The target is an ESAT-6-like protein from Paenibacillus.

Target sequence: MADKVTVSYQGLAQQADSIKRQKQEYDALMKKIVTTATTLNSIWEDAAAKEFEEKVKGMQKTFESFGQALDNIGIHMKNVSESYQELSKNIKTAQNKSF

Starting minibinder sequence: DDDDVRELRRLVRRVEAEDDDPDDPSGLAARLFEELVDSGSSDSLRILFSPQGRQLYALLRFLLRVRRWRKGGRPPPRALRADLPDFFRAFDSN

Predicted starting complex, target first:
């Protein structure tokens, strides 16, 4: 019994493009989260709100690491899609040489 | 994990039901997480449920509580303040 996951290289390319778009949305979200933390501190005027703002600002590396992981997933999907496209081309070539 | 995906979808639906402000980060974060889940790729789910992704999920949950109390016009409740140490502990346990 064949236990295969059938993967379309066009489907992978579409997912890679979607991840790239999601990375751009993620970058915009990071900026808005920092703004929200600052705004919250001004509204609450409370030590807890200040602690939240400081923590969010201290999470810069976490935000950057997650964004880089999204980029890497998109790059990986694109590379795999290109490898499958090359494999499909090689199968067509082998089929054309068969009689 | 199916239970994690189900819980995240439940959270996203709750965010969507509570109104949208295009600039509100809790709505934007919920949309991003929904897109990652809907992509269905194992790599997207792996990053979403990584330690960094779980930290961002915890942040989304906290932002929703903040948004609710801001819309109510009331000062933040004692319970919201009490949640901060547990919330930040989840972040520090990388």
């Amino acid at each position: 019994m064949a236990d295969k996951v059938t993967v379309s290289y066009q489907g992978l390319a579409q997912q890679a493009d979607s991840i790239k778009r999601q990375k751009q949305e993620y970058d915009a979200l990071m900026k808005k989260i920092v703004t929200t933390a600052t705004t919250l501190n001004s509204i609450w005027e409370d030590a807890a709100a200040k602690e939240f703002e400081e923590k969010v600002k201290g999470m810069q590396k976490t935000f950057e690491s997650f964004g880089q992981a999204l980029d890497n997933i998109g790059i990986h999907m694109k590379n795999v899609s290109e490898s499958y496209q090359e494999l499909s081309k090689n199968i067509k070539t082998a089929q054309n040489k068969s009689f | 994990d199916d239970d994690d995906v189900r819980e995240l979808r439940r959270l996203v639906r709750r965010v969507e039901a509570e109104d949208d402000d295009p600039d509100d980060p809790s709505g934007l974060a919920a949309r991003l997480f929904e897109e990652l889940v809907d992509s269905g790729s194992s790599d997207s789910l792996r990053i979403l449920f990584s330690p960094q992704g779980r930290q961002l999920y915890a942040l989304l949950r906290f932002l929703l509580r903040v948004r609710r109390w801001r819309k109510g016009g009331r000062p933040p409740p004692r319970a919201l303040r009490a949640d901060l140490p547990d919330f930040f502990r989840a972040f520090d346990s990388n």

All structures here are computational predictions, and each mutation's effect is calculated at the modelled interface rather than measured.

The first mutant, L28Q in binder helix 2, increases predicted affinity. Leucine rests against target K32, whereas glutamine lies against target L29. A polar side chain may suit a spot so close to a charged lysine. Other contacts shift too: binder F33 reaches target F66, and binder D23 loses its salt bridge to target K32. This mutant becomes the running best.

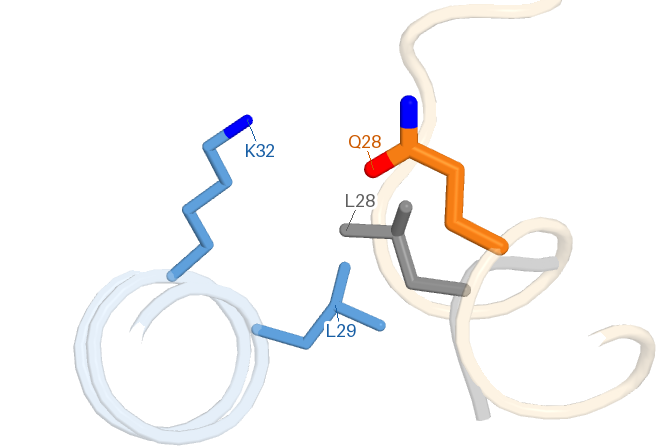
L28Q beside target L29 and K32, with the old side chain in gray, the new one in orange and target residues in blue. Only one of the repeated predictions is pictured each time, with dashes for its possible hydrogen bonds; the discussion ignores those that don't recur across predictions.

L63Q+P77S+F87A brings a large predicted loss and is discarded. In the running best, L63 of helix 4 touches target I33 and A37, while in helix 5, P77 meets target W44 and F87 meets target F52 and K55. The mutant cannot be placed reliably on the target. Removing so much nonpolar surface is a plausible cause, but no single mutation can be blamed.

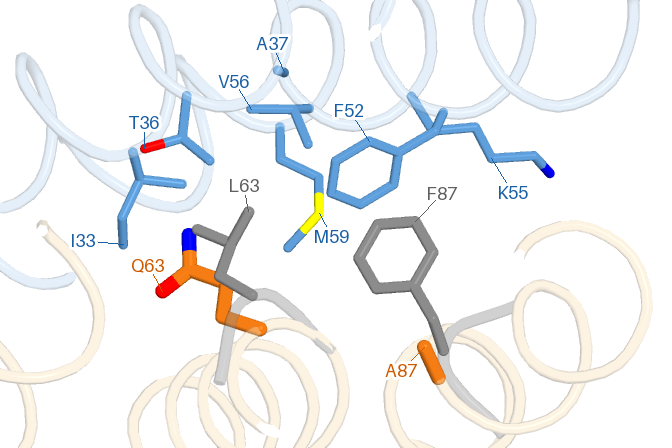
L63Q and F87A with target residues including I33, A37, F52 and K55.

With L80K in helix 5, predicted affinity decreases. Leucine sits against target W44, but lysine finds no lasting partner, and neighbouring binder R81 loses both its contact with that tryptophan and its salt bridge to target D46. A charge in place of a hydrophobic contact seems to unsettle this part of the helix, so L80 stays.

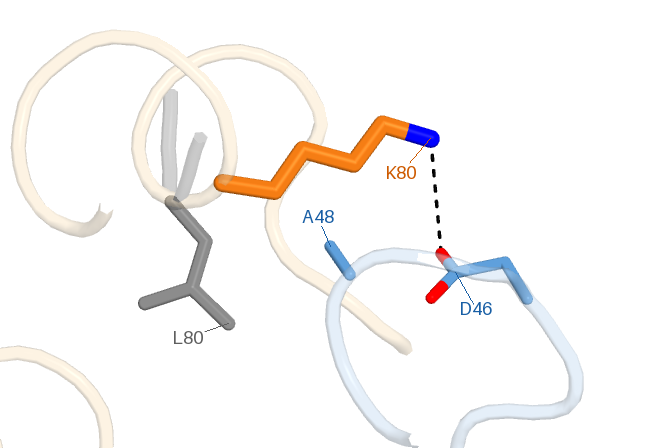
L80K near target D46 and A48, with the old binder overlaid on the new pose.

Predicted affinity falls sharply for P25L+L32I+Q52E. In helix 2, position 25 extends its reach from target K32 to L29, I33 and T36 as well, while position 32 keeps target Y26 but gives up Q22 and L29. In helix 4, E52 retains target T62 and adds S65. Touching more residues is evidently no guarantee of improvement. The three effects cannot be separated here, and none of the mutations is kept.

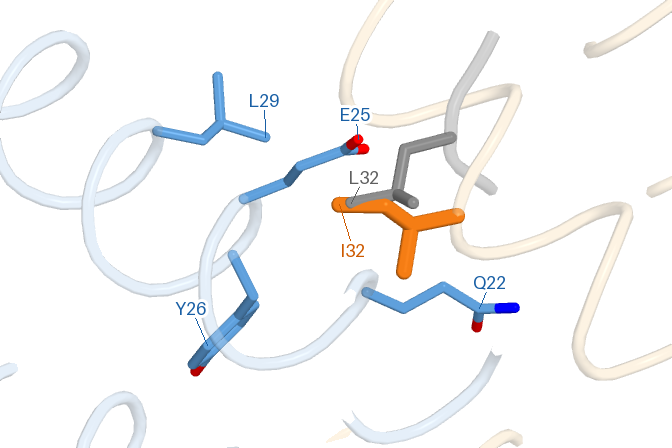
L32I among target Q22, E25, Y26 and L29.

S44I, in helix 3, yields a predicted gain. Serine only grazes target I19 and I73, whereas isoleucine settles against both, and binder L48 also picks up target F66. The larger, nonpolar side chain probably fills a hydrophobic space that serine leaves open. S44I joins L28Q in the running best.

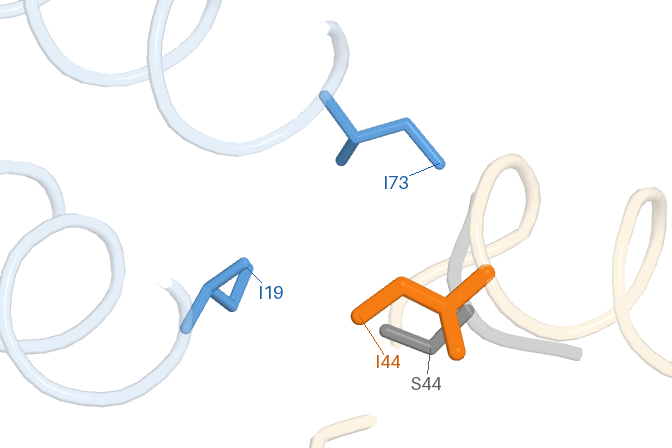
S44I with target I19 and I73.

L59E, in helix 4, greatly decreases predicted affinity. The leucine is surrounded by target I33, F52, M59 and F63, and with glutamate no dependable bound arrangement emerges. Burying a carboxylate means stripping away its water, and these nonpolar neighbours likely offer nothing in return. The running best keeps L59.

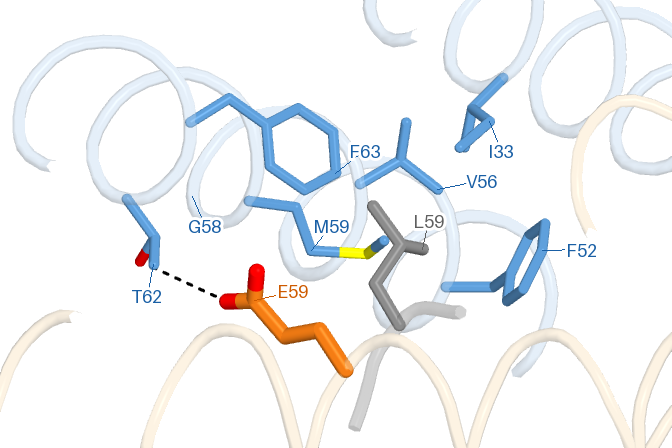
L59E amid target residues including I33, F52, M59 and F63.

For L84I in helix 5, the result is a predicted gain. Leucine touches target W44, A48 and F52, and isoleucine keeps only the latter two. Meanwhile, binder V66 reaches target W44, and binder R70 reaches target T36 and L40. The altered branching may let helix 4 seat better while position 84 stays hydrophobic. This mutation is carried forward.

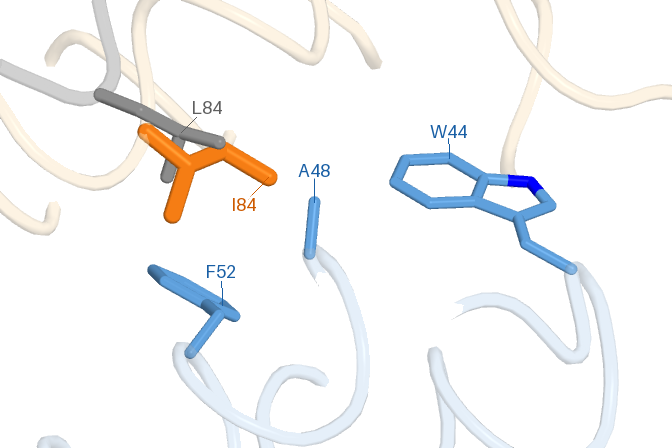
L84I next to target W44, A48 and F52.

A large predicted loss follows from P25L+P75A+I84P. Beforehand, P25 contacts target K32, the loop residue P75 contacts target W44, and I84 contacts target A48 and F52. Afterwards, the binder's placement is too uncertain to interpret. Proline lacks the backbone NH needed for helical hydrogen bonding, so I84P could disrupt helix 5, although the other mutations may also contribute. All three are dropped.

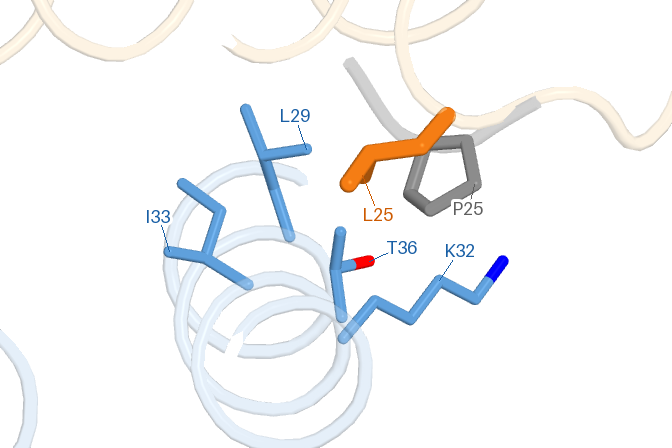
P25L alongside target L29, K32, I33 and T36.

P77A, in helix 5, lowers predicted affinity and is not kept. Neither proline nor alanine holds a consistent contact with the target here. Nearby, binder V66 trades target W44 for L40, and binder W69 gains the tryptophan. These exchanges do not clearly explain the result, though proline's rigidity may help shape this region.

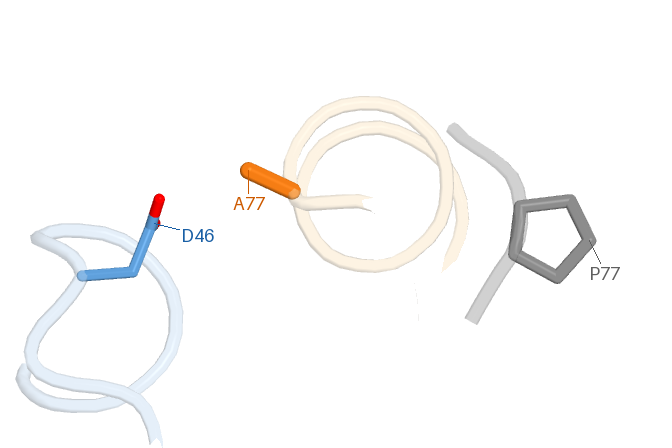
P77A near target D46, with the old binder superimposed on the new pose.

On its own, L32I in helix 2 causes a steep decrease in predicted affinity. Leucine lies against target Q22, E25 and Y26, while isoleucine touches target E25 and L29, and binder Q28 loses its own contact with L29. In this setting, branching closer to the backbone may spoil the fit against the tyrosine. The running best is unchanged.

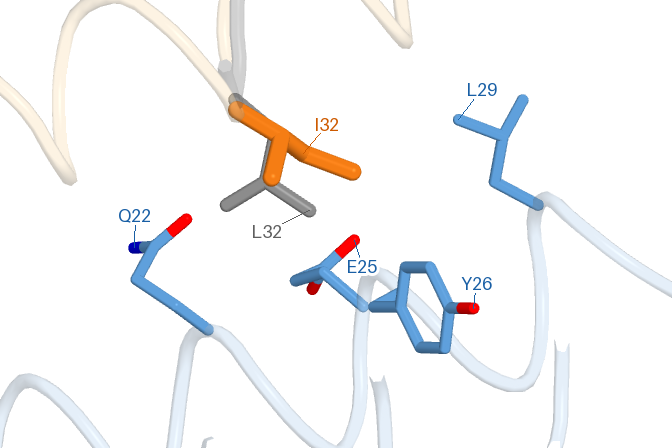
L32I with target Q22, E25, Y26 and L29.

L32I+F88K+F91V raises predicted affinity. Here I32 gives up target Q22 and adds L29, but retains both E25 and Y26. In helix 5, replacing F88 with lysine exchanges contact with target F52 for a salt bridge to target E51, while preserving contact with target K55. V91 touches target M59, as phenylalanine does, and adds K55. Binder D23 and Q28 also gain hydrogen bonds to target K32.

Since L32I alone gives a large predicted loss from the same parent, the helix 5 pair makes the difference. The new salt bridge is an appealing explanation, but F88K and F91V are not tested separately. All three mutations enter the running best.

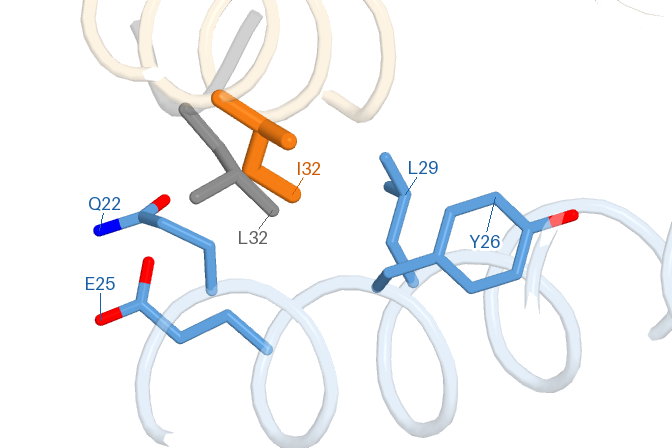
L32I in the triple mutant, with target Q22, E25, Y26 and L29.

F62N, in helix 4, produces a large predicted loss. The phenylalanine meets target F52, one aromatic side chain against another, and the asparagine mutant has no trustworthy docked position. A small polar amide presumably cannot replace that hydrophobic surface, and F62 is retained.

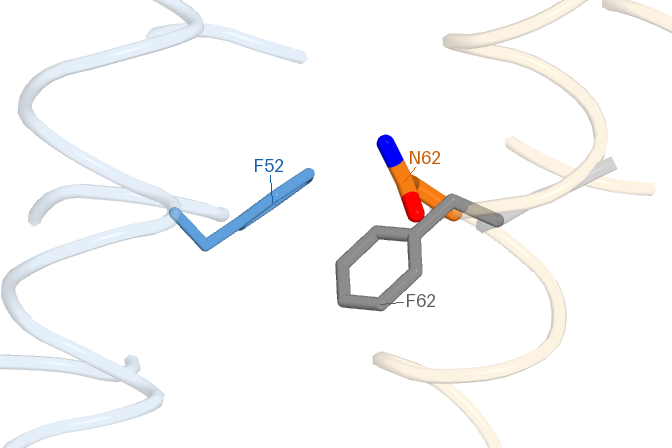
F62N beside target F52.

Predicted affinity drops steeply with I32H in helix 2. Histidine keeps isoleucine's contacts with target E25, Y26 and L29 and adds Q22. However, binder D23 loses its backbone hydrogen bond to target K32, and binder E35 parts from target Q22. The polar ring may fit in a way that disturbs its neighbours. I32 stays.

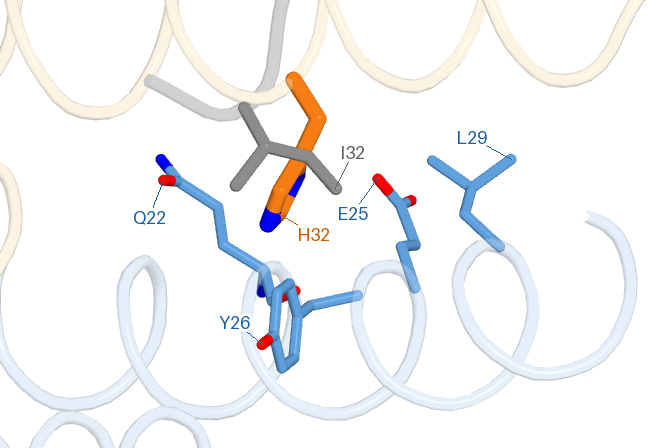
I32H among target Q22, E25, Y26 and L29.

The helix 4 mutant Q55V shows a large predicted loss. Glutamine both touches and hydrogen-bonds to target T62, whereas valine contacts target M59 instead, and binder L56 also loses T62. Valine is shorter and has no polar side-chain group, which suggests that this position needs glutamine's reach and amide. The mutation is set aside.

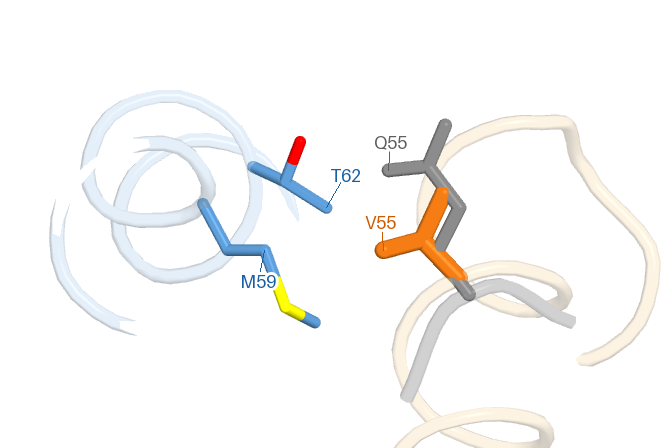
Q55V with target M59 and T62.

I44N, in helix 3, sharply decreases predicted affinity. Isoleucine nestles against target I19 and I73, but asparagine hardly reaches either, much like the original serine. Both polar residues fare worse than isoleucine, supporting the inference that this site rewards hydrophobic bulk. I44 remains.

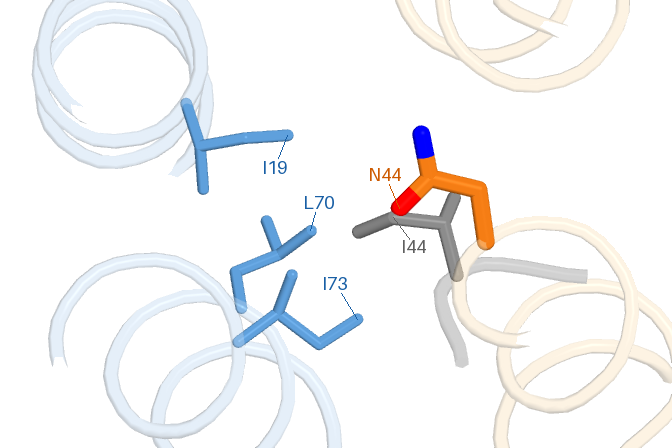
I44N near target I19, L70 and I73.

With Q55E in helix 4, the predicted loss is large. Glutamate preserves glutamine's contact and hydrogen bond with target T62, so the local contacts do not explain it. Farther away, binder K88 loses target K55 and binder V91 loses target M59. A charge may be costly at this site, which, taken with Q55V, points to a preference for a neutral polar group. Q55 is kept.

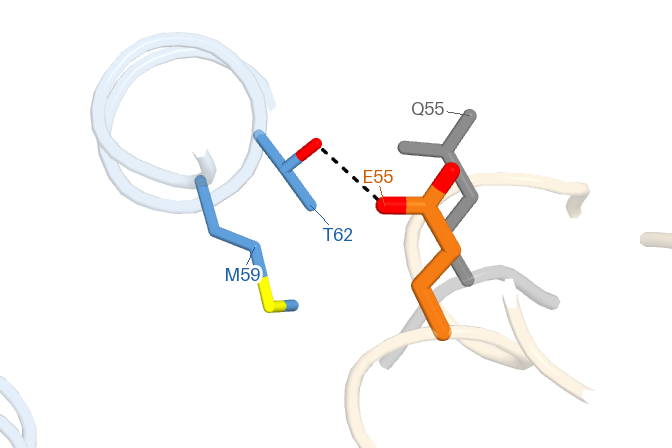
Q55E with target M59 and T62.

F62L, in helix 4, decreases predicted affinity and is not adopted. Leucine still touches target F52, but binder K88 loses its salt bridge to target E51. The predicted loss is milder than for F62N, consistent with leucine supplying some of the ring's hydrophobic surface without matching its size or shape.

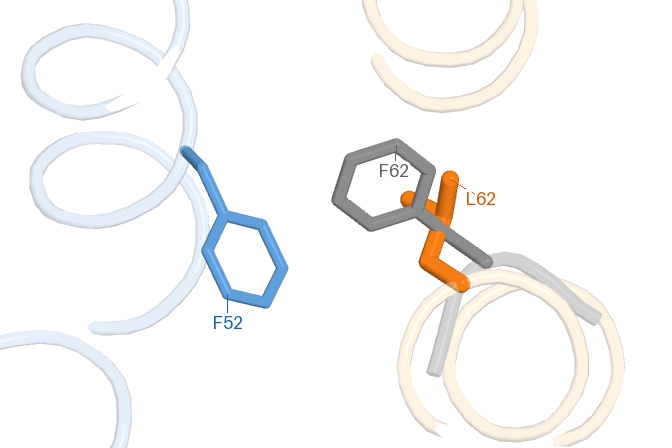
F62L beside target F52.

The best design overall is L28Q+L32I+S44I+L84I+F88K+F91V, with a large predicted gain over the start and a confidently modelled interface.

Final sequence: DDDDVRELRRLVRRVEAEDDDPDDPSGQAARIFEELVDSGSSDILRILFSPQGRQLYALLRFLLRVRRWRKGGRPPPRALRADIPDFKRAVDSN

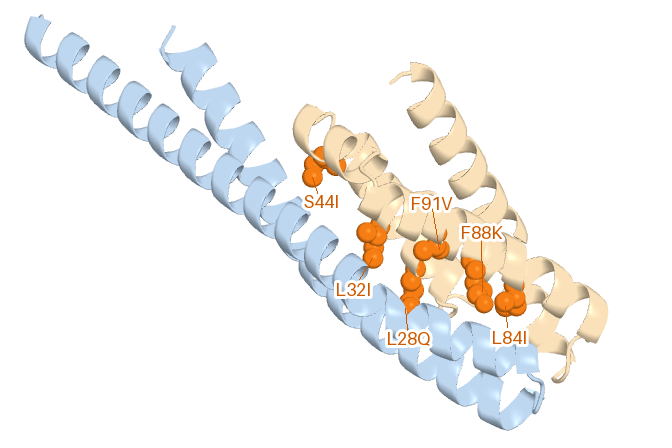
The whole final complex, with the target in pale blue, the binder in pale orange and side chains that differ from the start as orange spheres.

For this target, the predictions favor a binder that covers an extended hydrophobic surface. At its centre, they favor leucine at binder position 59, against target I33, M59 and F63, and phenylalanine at 62, against target F52. On either side, they favor isoleucine at 44, against target I19 and I73, and at 84, against target A48 and F52, along with leucine over lysine at 80. Binder L36, I47 and L56 cover the area around target F66, although no mutant tests them.

Around that surface, the favored design places specific polar groups: neutral glutamines at 28 and 55 for target K32 and T62, and binder R81, K88 and D92 in salt bridges with target D46, E51 and K55, respectively. Position 32 suits an aliphatic residue that keeps contact with target Y26, with isoleucine favored only in the company of K88 and V91.

The predictions argue against polar or charged replacements at binder positions 44, 59, 62 and 80, histidine at 32, valine or glutamate at 55, and alanine in place of P77. Even swaps between similar nonpolar side chains can move predicted affinity either way, so each is best judged in the design that will carry it.